Target, the dehydratase FabZ (3-hydroxyacyl-[acyl-carrier-protein] dehydratase) from Alphaproteobacteria: MADILDEPLLPPEERPSLDIQDIMELLPHRYPFLLVDRVEWSRASKRSAIGYKGITYNEEYFQGHFPKMPVMPGVLQIEAMAQTAGLMILGSLDDGDDRTLKGVYFMSMDKTKFRKPVTPGCMLEMHVHVVKNRGLIYTFRGECYVEGTKISEAEFVAMGIEDDGAA
Starting binder, a 76-residue minibinder: GILFLRILKFYDPEDGKDKVLLIVVYKDKNGKQQTALFLMEEKEFRERIGVKSDDISVEEHFRRSVKLVNKLLAQQ

Here is the predicted structure of the unmutated complex.
Amino acid sequence: MADILDEPLLPPEERPSLDIQDIMELLPHRYPFLLVDRVEWSRASKRSAIGYKGITYNEEYFQGHFPKMPVMPGVLQIEAMAQTAGLMILGSLDDGDDRTLKGVYFMSMDKTKFRKPVTPGCMLEMHVHVVKNRGLIYTFRGECYVEGTKISEAEFVAMGIEDDGAA
Amino acid sequence: GILFLRILKFYDPEDGKDKVLLIVVYKDKNGKQQTALFLMEEKEFRERIGVKSDDISVEEHFRRSVKLVNKLLAQQ
């Protein structure tokens, strides 16, 4: 597989996208655990994407983390990247395929870094791309940004689960 | 069965330990979607799935993780 980073980025106005209703059709996650408001594919191959999540003080987790200093938990940044990667792949599957994915397993790798805290009042961007893919197994790299500053990064592996659930 | 399984490894600055958060979205026997969360130290997770080195395949790692999750779900 050619390195996805050698593929040029699409101009923003040419990027296919998913709105919240599209996302709700693809992922079963709901409040307070749906962590992506919108997704766009950033390359024509659909092997890279950007998810967006407005971070507000109304997010449920700020009540416990922390009552006097609201900071988005780092583990939820990883989850947001994973949801974006899942949407990137699930939203790119061909129509009419009799074998639909019924689920996806994700595992984060040891390359996780958190550089700056995420606080209410920002737009979190989850930039994800495929590093390699063999069958239903994918390796992704993800990075979160706020206003062009890298906030966090991770690598993770996923395995798609076909209908009837057996691995 | 399990629809989505997240195995999220992270460092917990509150107690200085490496943790695993398991996030499970599954359908119960009535077909109703459920979400369960399980938090444990990474050392415990590795012991419970029997990973002492990093030489098992991705498929095997997920298989053992699913087995653990099914045990956890059965306990409540």

FabZ catalyzes a dehydration step in bacterial fatty acid synthesis. Everything below, structures and outcomes alike, is computed; nothing here has been measured in an assay.

The site centers on a target strand running from K102 to S108. Around it lie the loop residues L27, P28, H29 and F33, the helix residues V75, E79 and L90, and a greasy patch made by I137, V157 and M159. Much of this surface is hydrophobic, with E79 as a notable charge.

The starting binder meets it with two main elements. Its first strand, residues 2 to 10, lies along the target strand, and the backbones of L3, L5 and I7 hydrogen-bond with those of V104, F106 and S108. Its second helix places V58, E59, H61, F62 and V66 over Y105, M107 and the greasy patch. Strands 2 and 3 add contacts near P28, F33 and V75.

Each variant below is built on the best design so far, called the template. A variant becomes the new template only if it is predicted to bind better. Try to guess each answer before reading it.

**Variant 1: F4W**

Q: F4 sits on the binder's first strand, against the target's L27, P28, H29 and V104. Does F4W make this binder a weaker binder of FabZ?

A: No, predicted binding is about the same, so the template stays as it is. W4 keeps all four of F4's contacts and also reaches L90 and F106. Both side chains are large and aromatic, which probably explains why one can stand in for the other. The contacts don't show why the extra reach brings no gain.

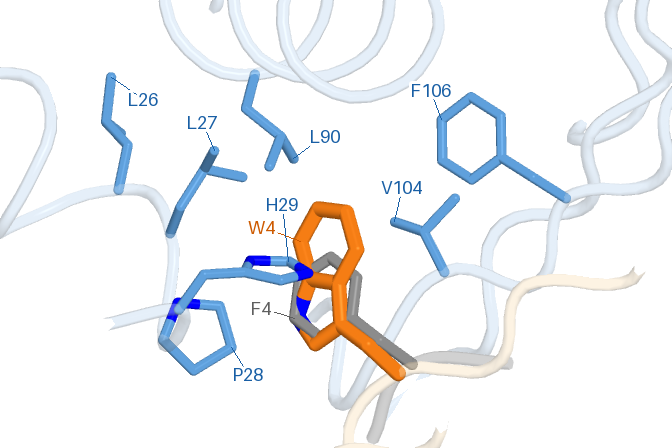
F4W in close-up, with the old side chain in gray, the new one in orange and target residues, including L27, P28, H29, L90, V104 and F106, in blue. In every panel, a dashed line is a polar contact in that particular model; the discussion ignores those that don't recur across predictions.

**Variant 2: R6S**

Q: R6, also on the first strand, forms a salt bridge with the target's E79 and lies against A82 and F106. If we swap in the R6S variant, does the binder hold onto the target any differently?

A: Yes, it is predicted to hold on far better, and it becomes the new template. S6 gives up the salt bridge and the packing but still hydrogen-bonds to E79. Nearby, L3 now touches P28, F4 reaches F106 and V25 reaches H29. A likely reason is size and charge: a small polar side chain can still answer E79 without pressing a long charged one against A82 and F106.

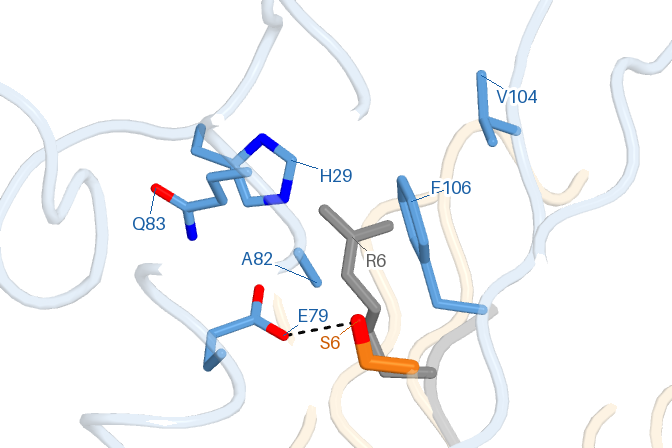
R6S in close-up, with the target's E79, A82 and F106 among the residues drawn.

**Variant 3: I2V**

Q: I2 sits near the start of the first strand, at the edge of the target's Y105. Does I2V strengthen the binding of the binder to the target?

A: No, predicted binding stays about the same, and the template is kept. I2 only grazes Y105, and V2 does likewise. The two side chains are both hydrophobic and differ little in size, so a small effect is what we might expect.

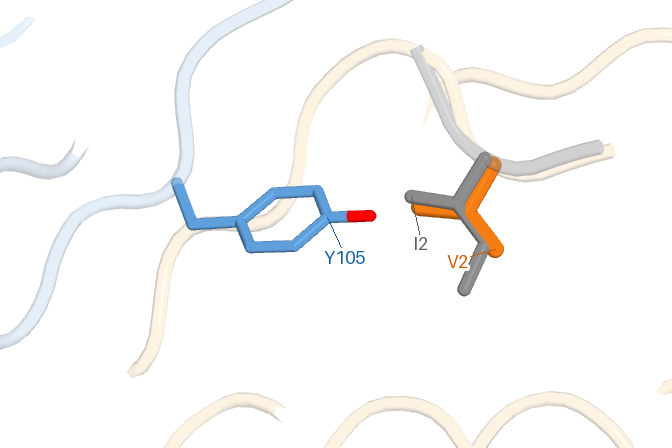
I2V in close-up, beside the target's Y105.

**Variant 4: K32V**

Q: K32 is on the binder's third strand and has no lasting contact with the target. Does K32V make this binder a weaker binder?

A: No, binding is predicted to be essentially unchanged, and the template stays. V32 has no lasting contact either. The mutation removes a positive charge, but probably too far from the target's surface to matter much.

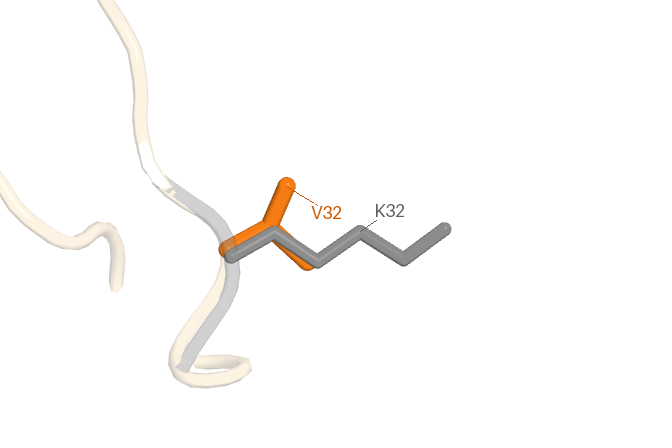
K32V in close-up, where no target residue lies close enough to be drawn.

**Variant 5: I7F**

Q: I7 is in the middle of the first strand. Its backbone hydrogen-bonds with F106 and S108 of the target, and its side chain rests on M107. If we swap in the I7F variant, does the binder hold on any differently?

A: Yes, it is predicted to lose some hold, so the template is kept. The listed contacts barely change: F7 keeps the backbone hydrogen bonds and still meets M107. They don't explain the loss. One possibility is that the bulkier ring fits less comfortably in this spot.

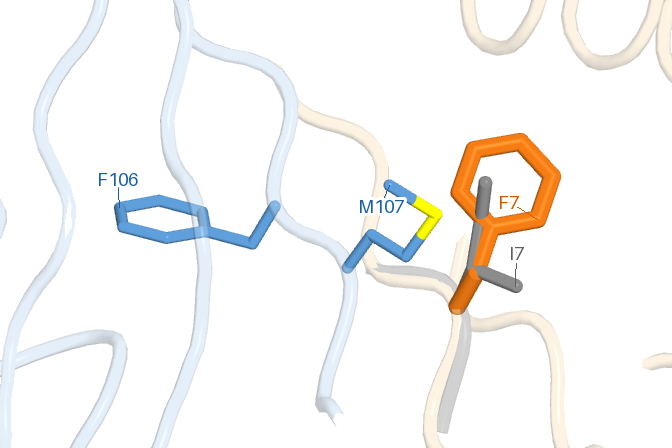
I7F in close-up, with the target's F106 and M107.

**Variant 6: T35V**

Q: T35, on the third strand, touches the target's F33. Does T35V strengthen the binding?

A: No, the prediction is about the same as before, and the template stands. V35 touches F33 just as T35 does. The two side chains are similar in size, so trading a hydroxyl for a methyl group seems to matter little here.

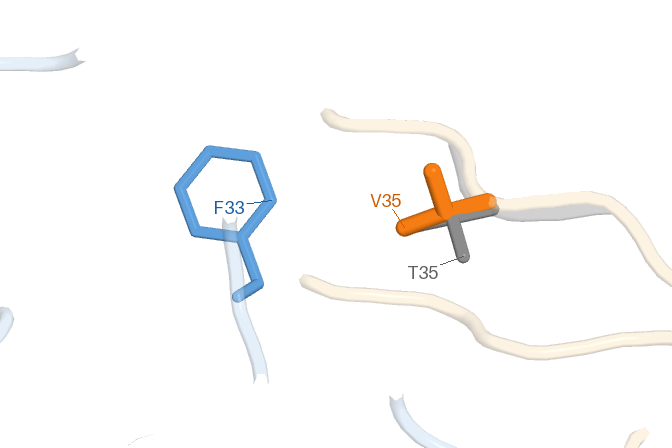
T35V in close-up, against the target's F33.

**Variant 7: E14D**

Q: E14 lies in a binder loop and just reaches the target's F66. Does E14D make this a weaker binder?

A: No, predicted binding holds level, and the template is unchanged. The shorter D14 keeps the negative charge but loses the light touch on F66. That contact was probably too slight to count for much.

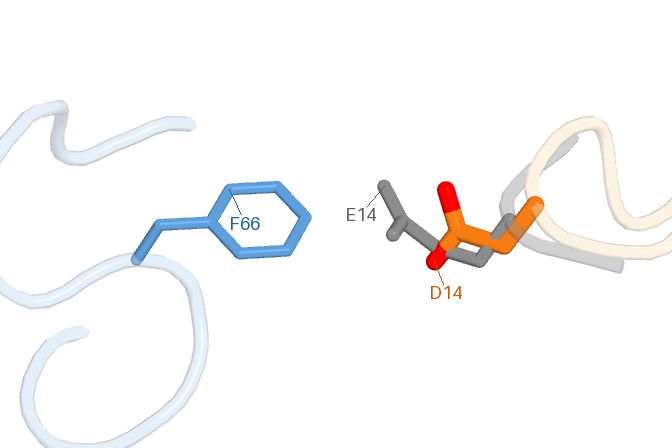
E14D in close-up, near the target's F66.

**Variant 8: F62Y**

Q: F62, on the second helix, covers Y105, F106, M107, V157 and M159 of the target. If we swap in the F62Y variant, does the binder hold on any differently?

A: Not really; the prediction is much the same, and the template remains. Y62 keeps Y105 and M159, picks up I161, and lets go of F106, M107 and V157. Its neighbors shift too: H61 now hydrogen-bonds to Y105, I7 touches Y105 and V58 touches M159, while E59 loses I137 and V66 loses Y105. These gains and losses may roughly cancel.

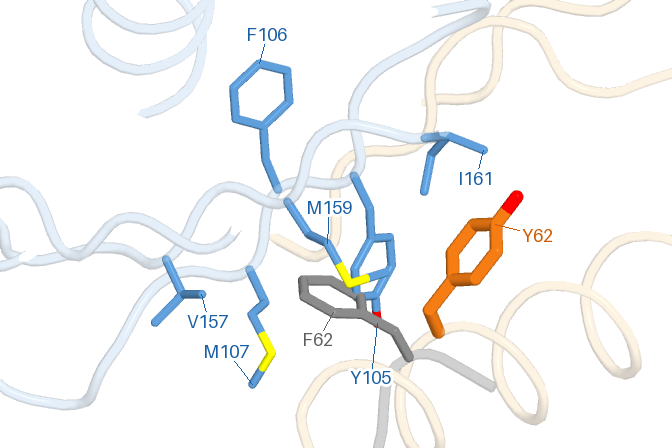
F62Y in close-up, with target residues including Y105, F106, M107, V157, M159 and I161.

**Variant 9: L3Y**

Q: L3, on the first strand, hydrogen-bonds through its backbone with V104 of the target, and its side chain rests on P28. Does L3Y strengthen the binding?

A: No, predicted binding stays about level, and the template is kept. Y3 preserves the backbone hydrogen bonding but loses the contact with P28. Since the backbone pairing survives, the side chain at this position is probably a minor contributor.

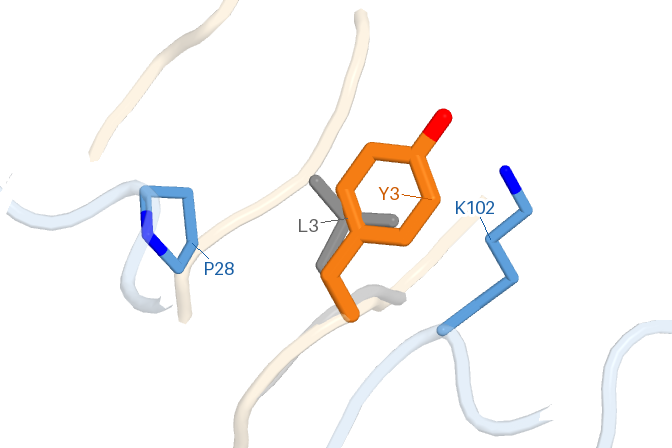
L3Y in close-up, with the target's P28 and K102.

**Variant 10: F62H**

Q: Back to F62 on the second helix, this time with a smaller, more polar ring. Does F62H make this binder a weaker one?

A: No, binding is again predicted to be about the same, and the template stays. H62 shows the same pattern as Y62: it keeps Y105 and M159, gains I161, and loses F106, M107 and V157. The neighboring contacts shift in the same way as well. Both replacements are aromatic, which may be why both are tolerated.

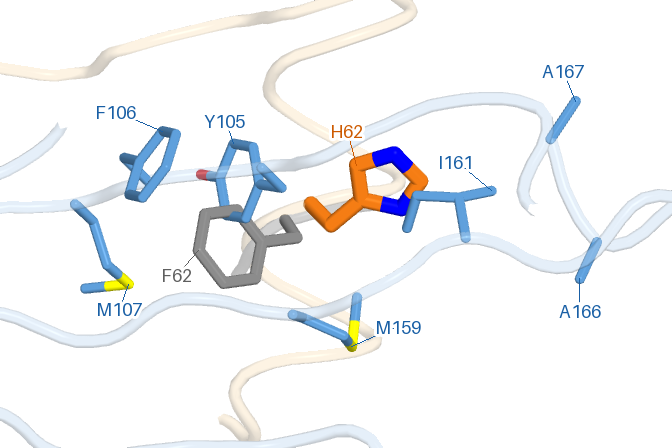
F62H in close-up, with target residues including Y105, F106, M107, M159 and I161.

**Variant 11: Q33T**

Q: Q33, on the third strand, rests on the target's P28, and its side chain hydrogen-bonds to that residue's backbone. If we swap in the Q33T variant, does the binder hold on any differently?

A: Yes, it is predicted to hold on better, and it becomes the new template. T33 still touches P28 but no longer makes the hydrogen bond, so the contact list alone doesn't account for the gain. Perhaps the smaller, less polar side chain simply suits the surface of a proline better.

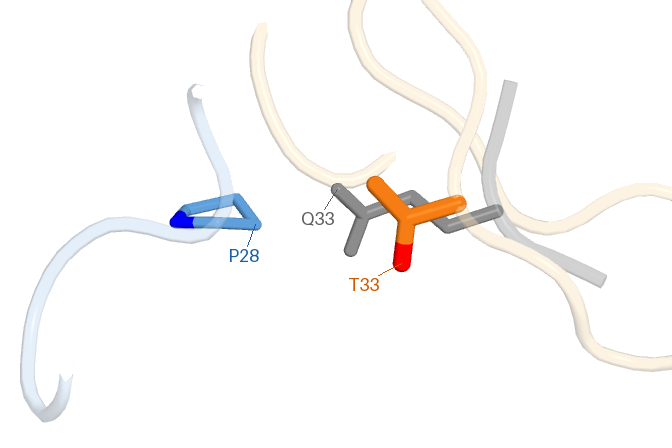
Q33T in close-up, against the target's P28.

**Variant 12: I23A**

Q: I23, on the second strand, lies against the target's E79 in the current template. Does I23A strengthen the binding?

A: No, it is predicted to weaken it, so the template is kept. A23 leaves E79 and touches F33 instead, and T35 also gains F33. Those new contacts don't make up the difference. The likely reason is size: alanine offers much less hydrophobic surface than isoleucine.

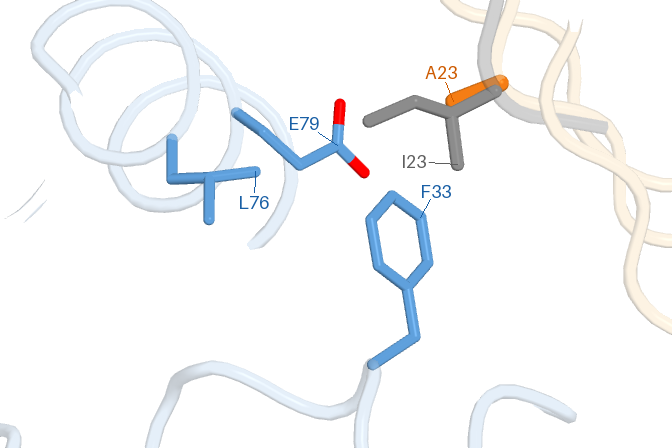
I23A in close-up, with the target's F33, L76 and E79.

**Variant 13: F62M**

Q: F62 once more, now replaced by a flexible, non-aromatic side chain. Does F62M make this a weaker binder?

A: Yes, weaker by prediction, and the template stays. M62 still meets Y105, F106 and M159 and even gains V157, so its own contacts look healthy. Elsewhere T35 gains F33, while I2 loses Y105, F4 loses G103 and V58 loses I137. Loss of the aromatic ring is a plausible cause, since tyrosine and histidine, tried on the earlier template, cost little.

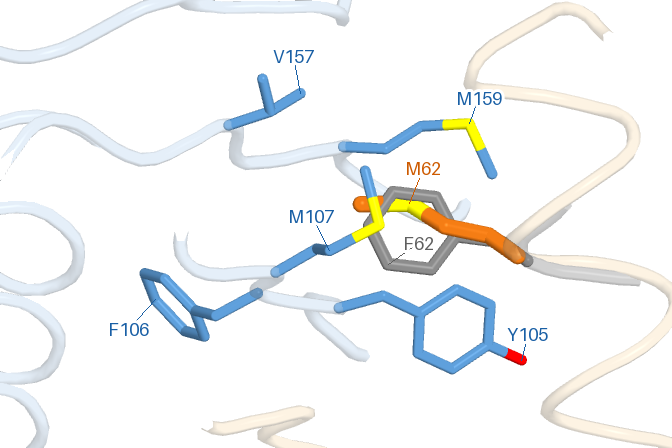
F62M in close-up, with the target's Y105, F106, M107, V157 and M159.

**Variant 14: F4W, on the new template**

Q: F4 now touches L27, P28, H29, L90, G103, V104 and F106 of the target. If we swap in the F4W variant here, does the binder hold on any differently?

A: Not really; the prediction is about the same, as it was on the starting design, and the template is kept. W4 keeps L27, H29, V104 and F106, loses P28, L90 and G103, and gains A82 and Q83. I2 also loses Y105. A large aromatic side chain again seems able to settle here in more than one way.

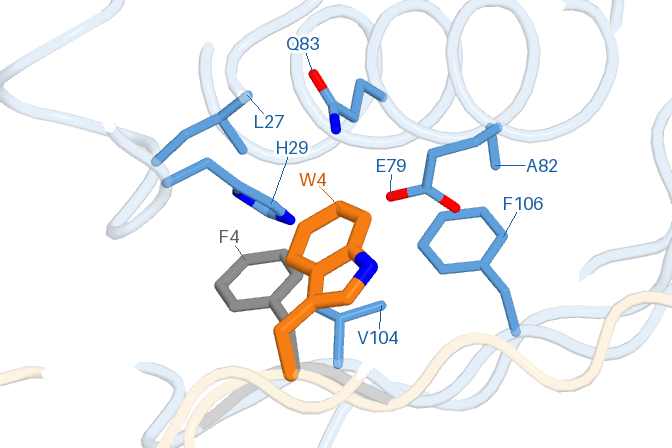
F4W on the newer template in close-up, with target residues including L27, H29, A82, Q83, V104 and F106.

**Variant 15: F4L**

Q: The same position, now with a smaller, non-aromatic side chain. Does F4L strengthen the binding?

A: No, binding is predicted to get weaker, and the template stands. L4 keeps P28, H29, V104 and F106 but loses L27, L90 and G103. I2 loses Y105 here too, but the same happens with F4W, which costs little, so that is unlikely to be the cause. The lost size and aromatic ring are the better suspects.

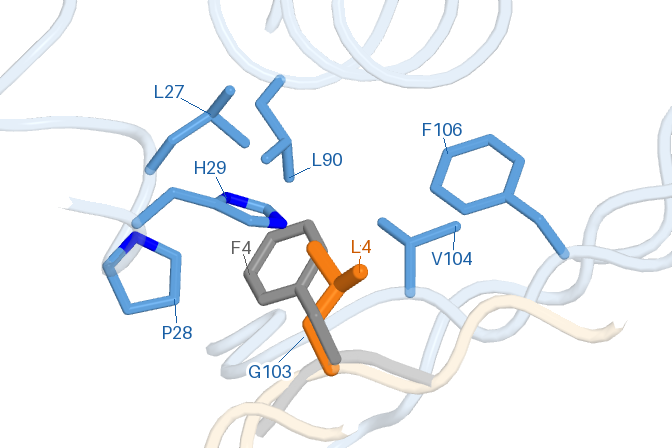
F4L in close-up, with target residues including L27, P28, H29, L90, G103, V104 and F106.

**The final design**

The best design overall is the Q33T variant, which carries two mutations from the start, R6S and Q33T: GILFLSILKFYDPEDGKDKVLLIVVYKDKNGKTQTALFLMEEKEFRERIGVKSDDISVEEHFRRSVKLVNKLLAQQ

It is predicted to bind far better than the starting binder, and its modelled interface is confident. Most of the gain comes with R6S.

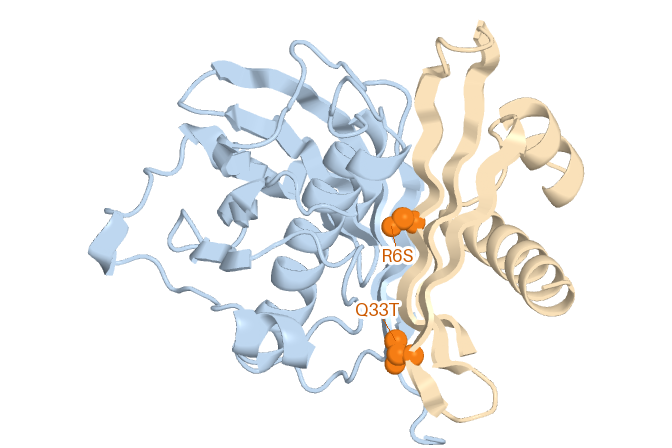
The whole final complex, with the target in pale blue, the binder in pale orange and the changed side chains, S6 and T33, as orange spheres.

**What this target wants from a binder**

The predictions favor a first strand that pairs with the target's V104 to S108 through its backbone. That pairing is present throughout, though no variant tests its removal.

On that strand, position 4 wants a large aromatic side chain in the pocket around L27, H29 and V104; phenylalanine and tryptophan do equally well, and leucine falls short. Position 6, facing E79, favors a small polar serine over a long charged arginine, even at the price of a salt bridge. Position 7 prefers isoleucine to the bulkier phenylalanine.

On the second helix, position 62 favors an aromatic ring over Y105 and M159, with methionine the weaker choice. On the second strand, position 23 needs more hydrophobic bulk than alanine provides. On the third strand, position 33 favors threonine over glutamine beside P28, though the reason is less clear.

Positions 2, 3, 14, 32 and 35 tolerate the single changes tried, so they offer freedom but little predicted gain. The main things to avoid are trimming the hydrophobic side chains that fill the site, crowding the middle of the first strand, and assuming that more contacts, or a salt bridge, must mean a better binder.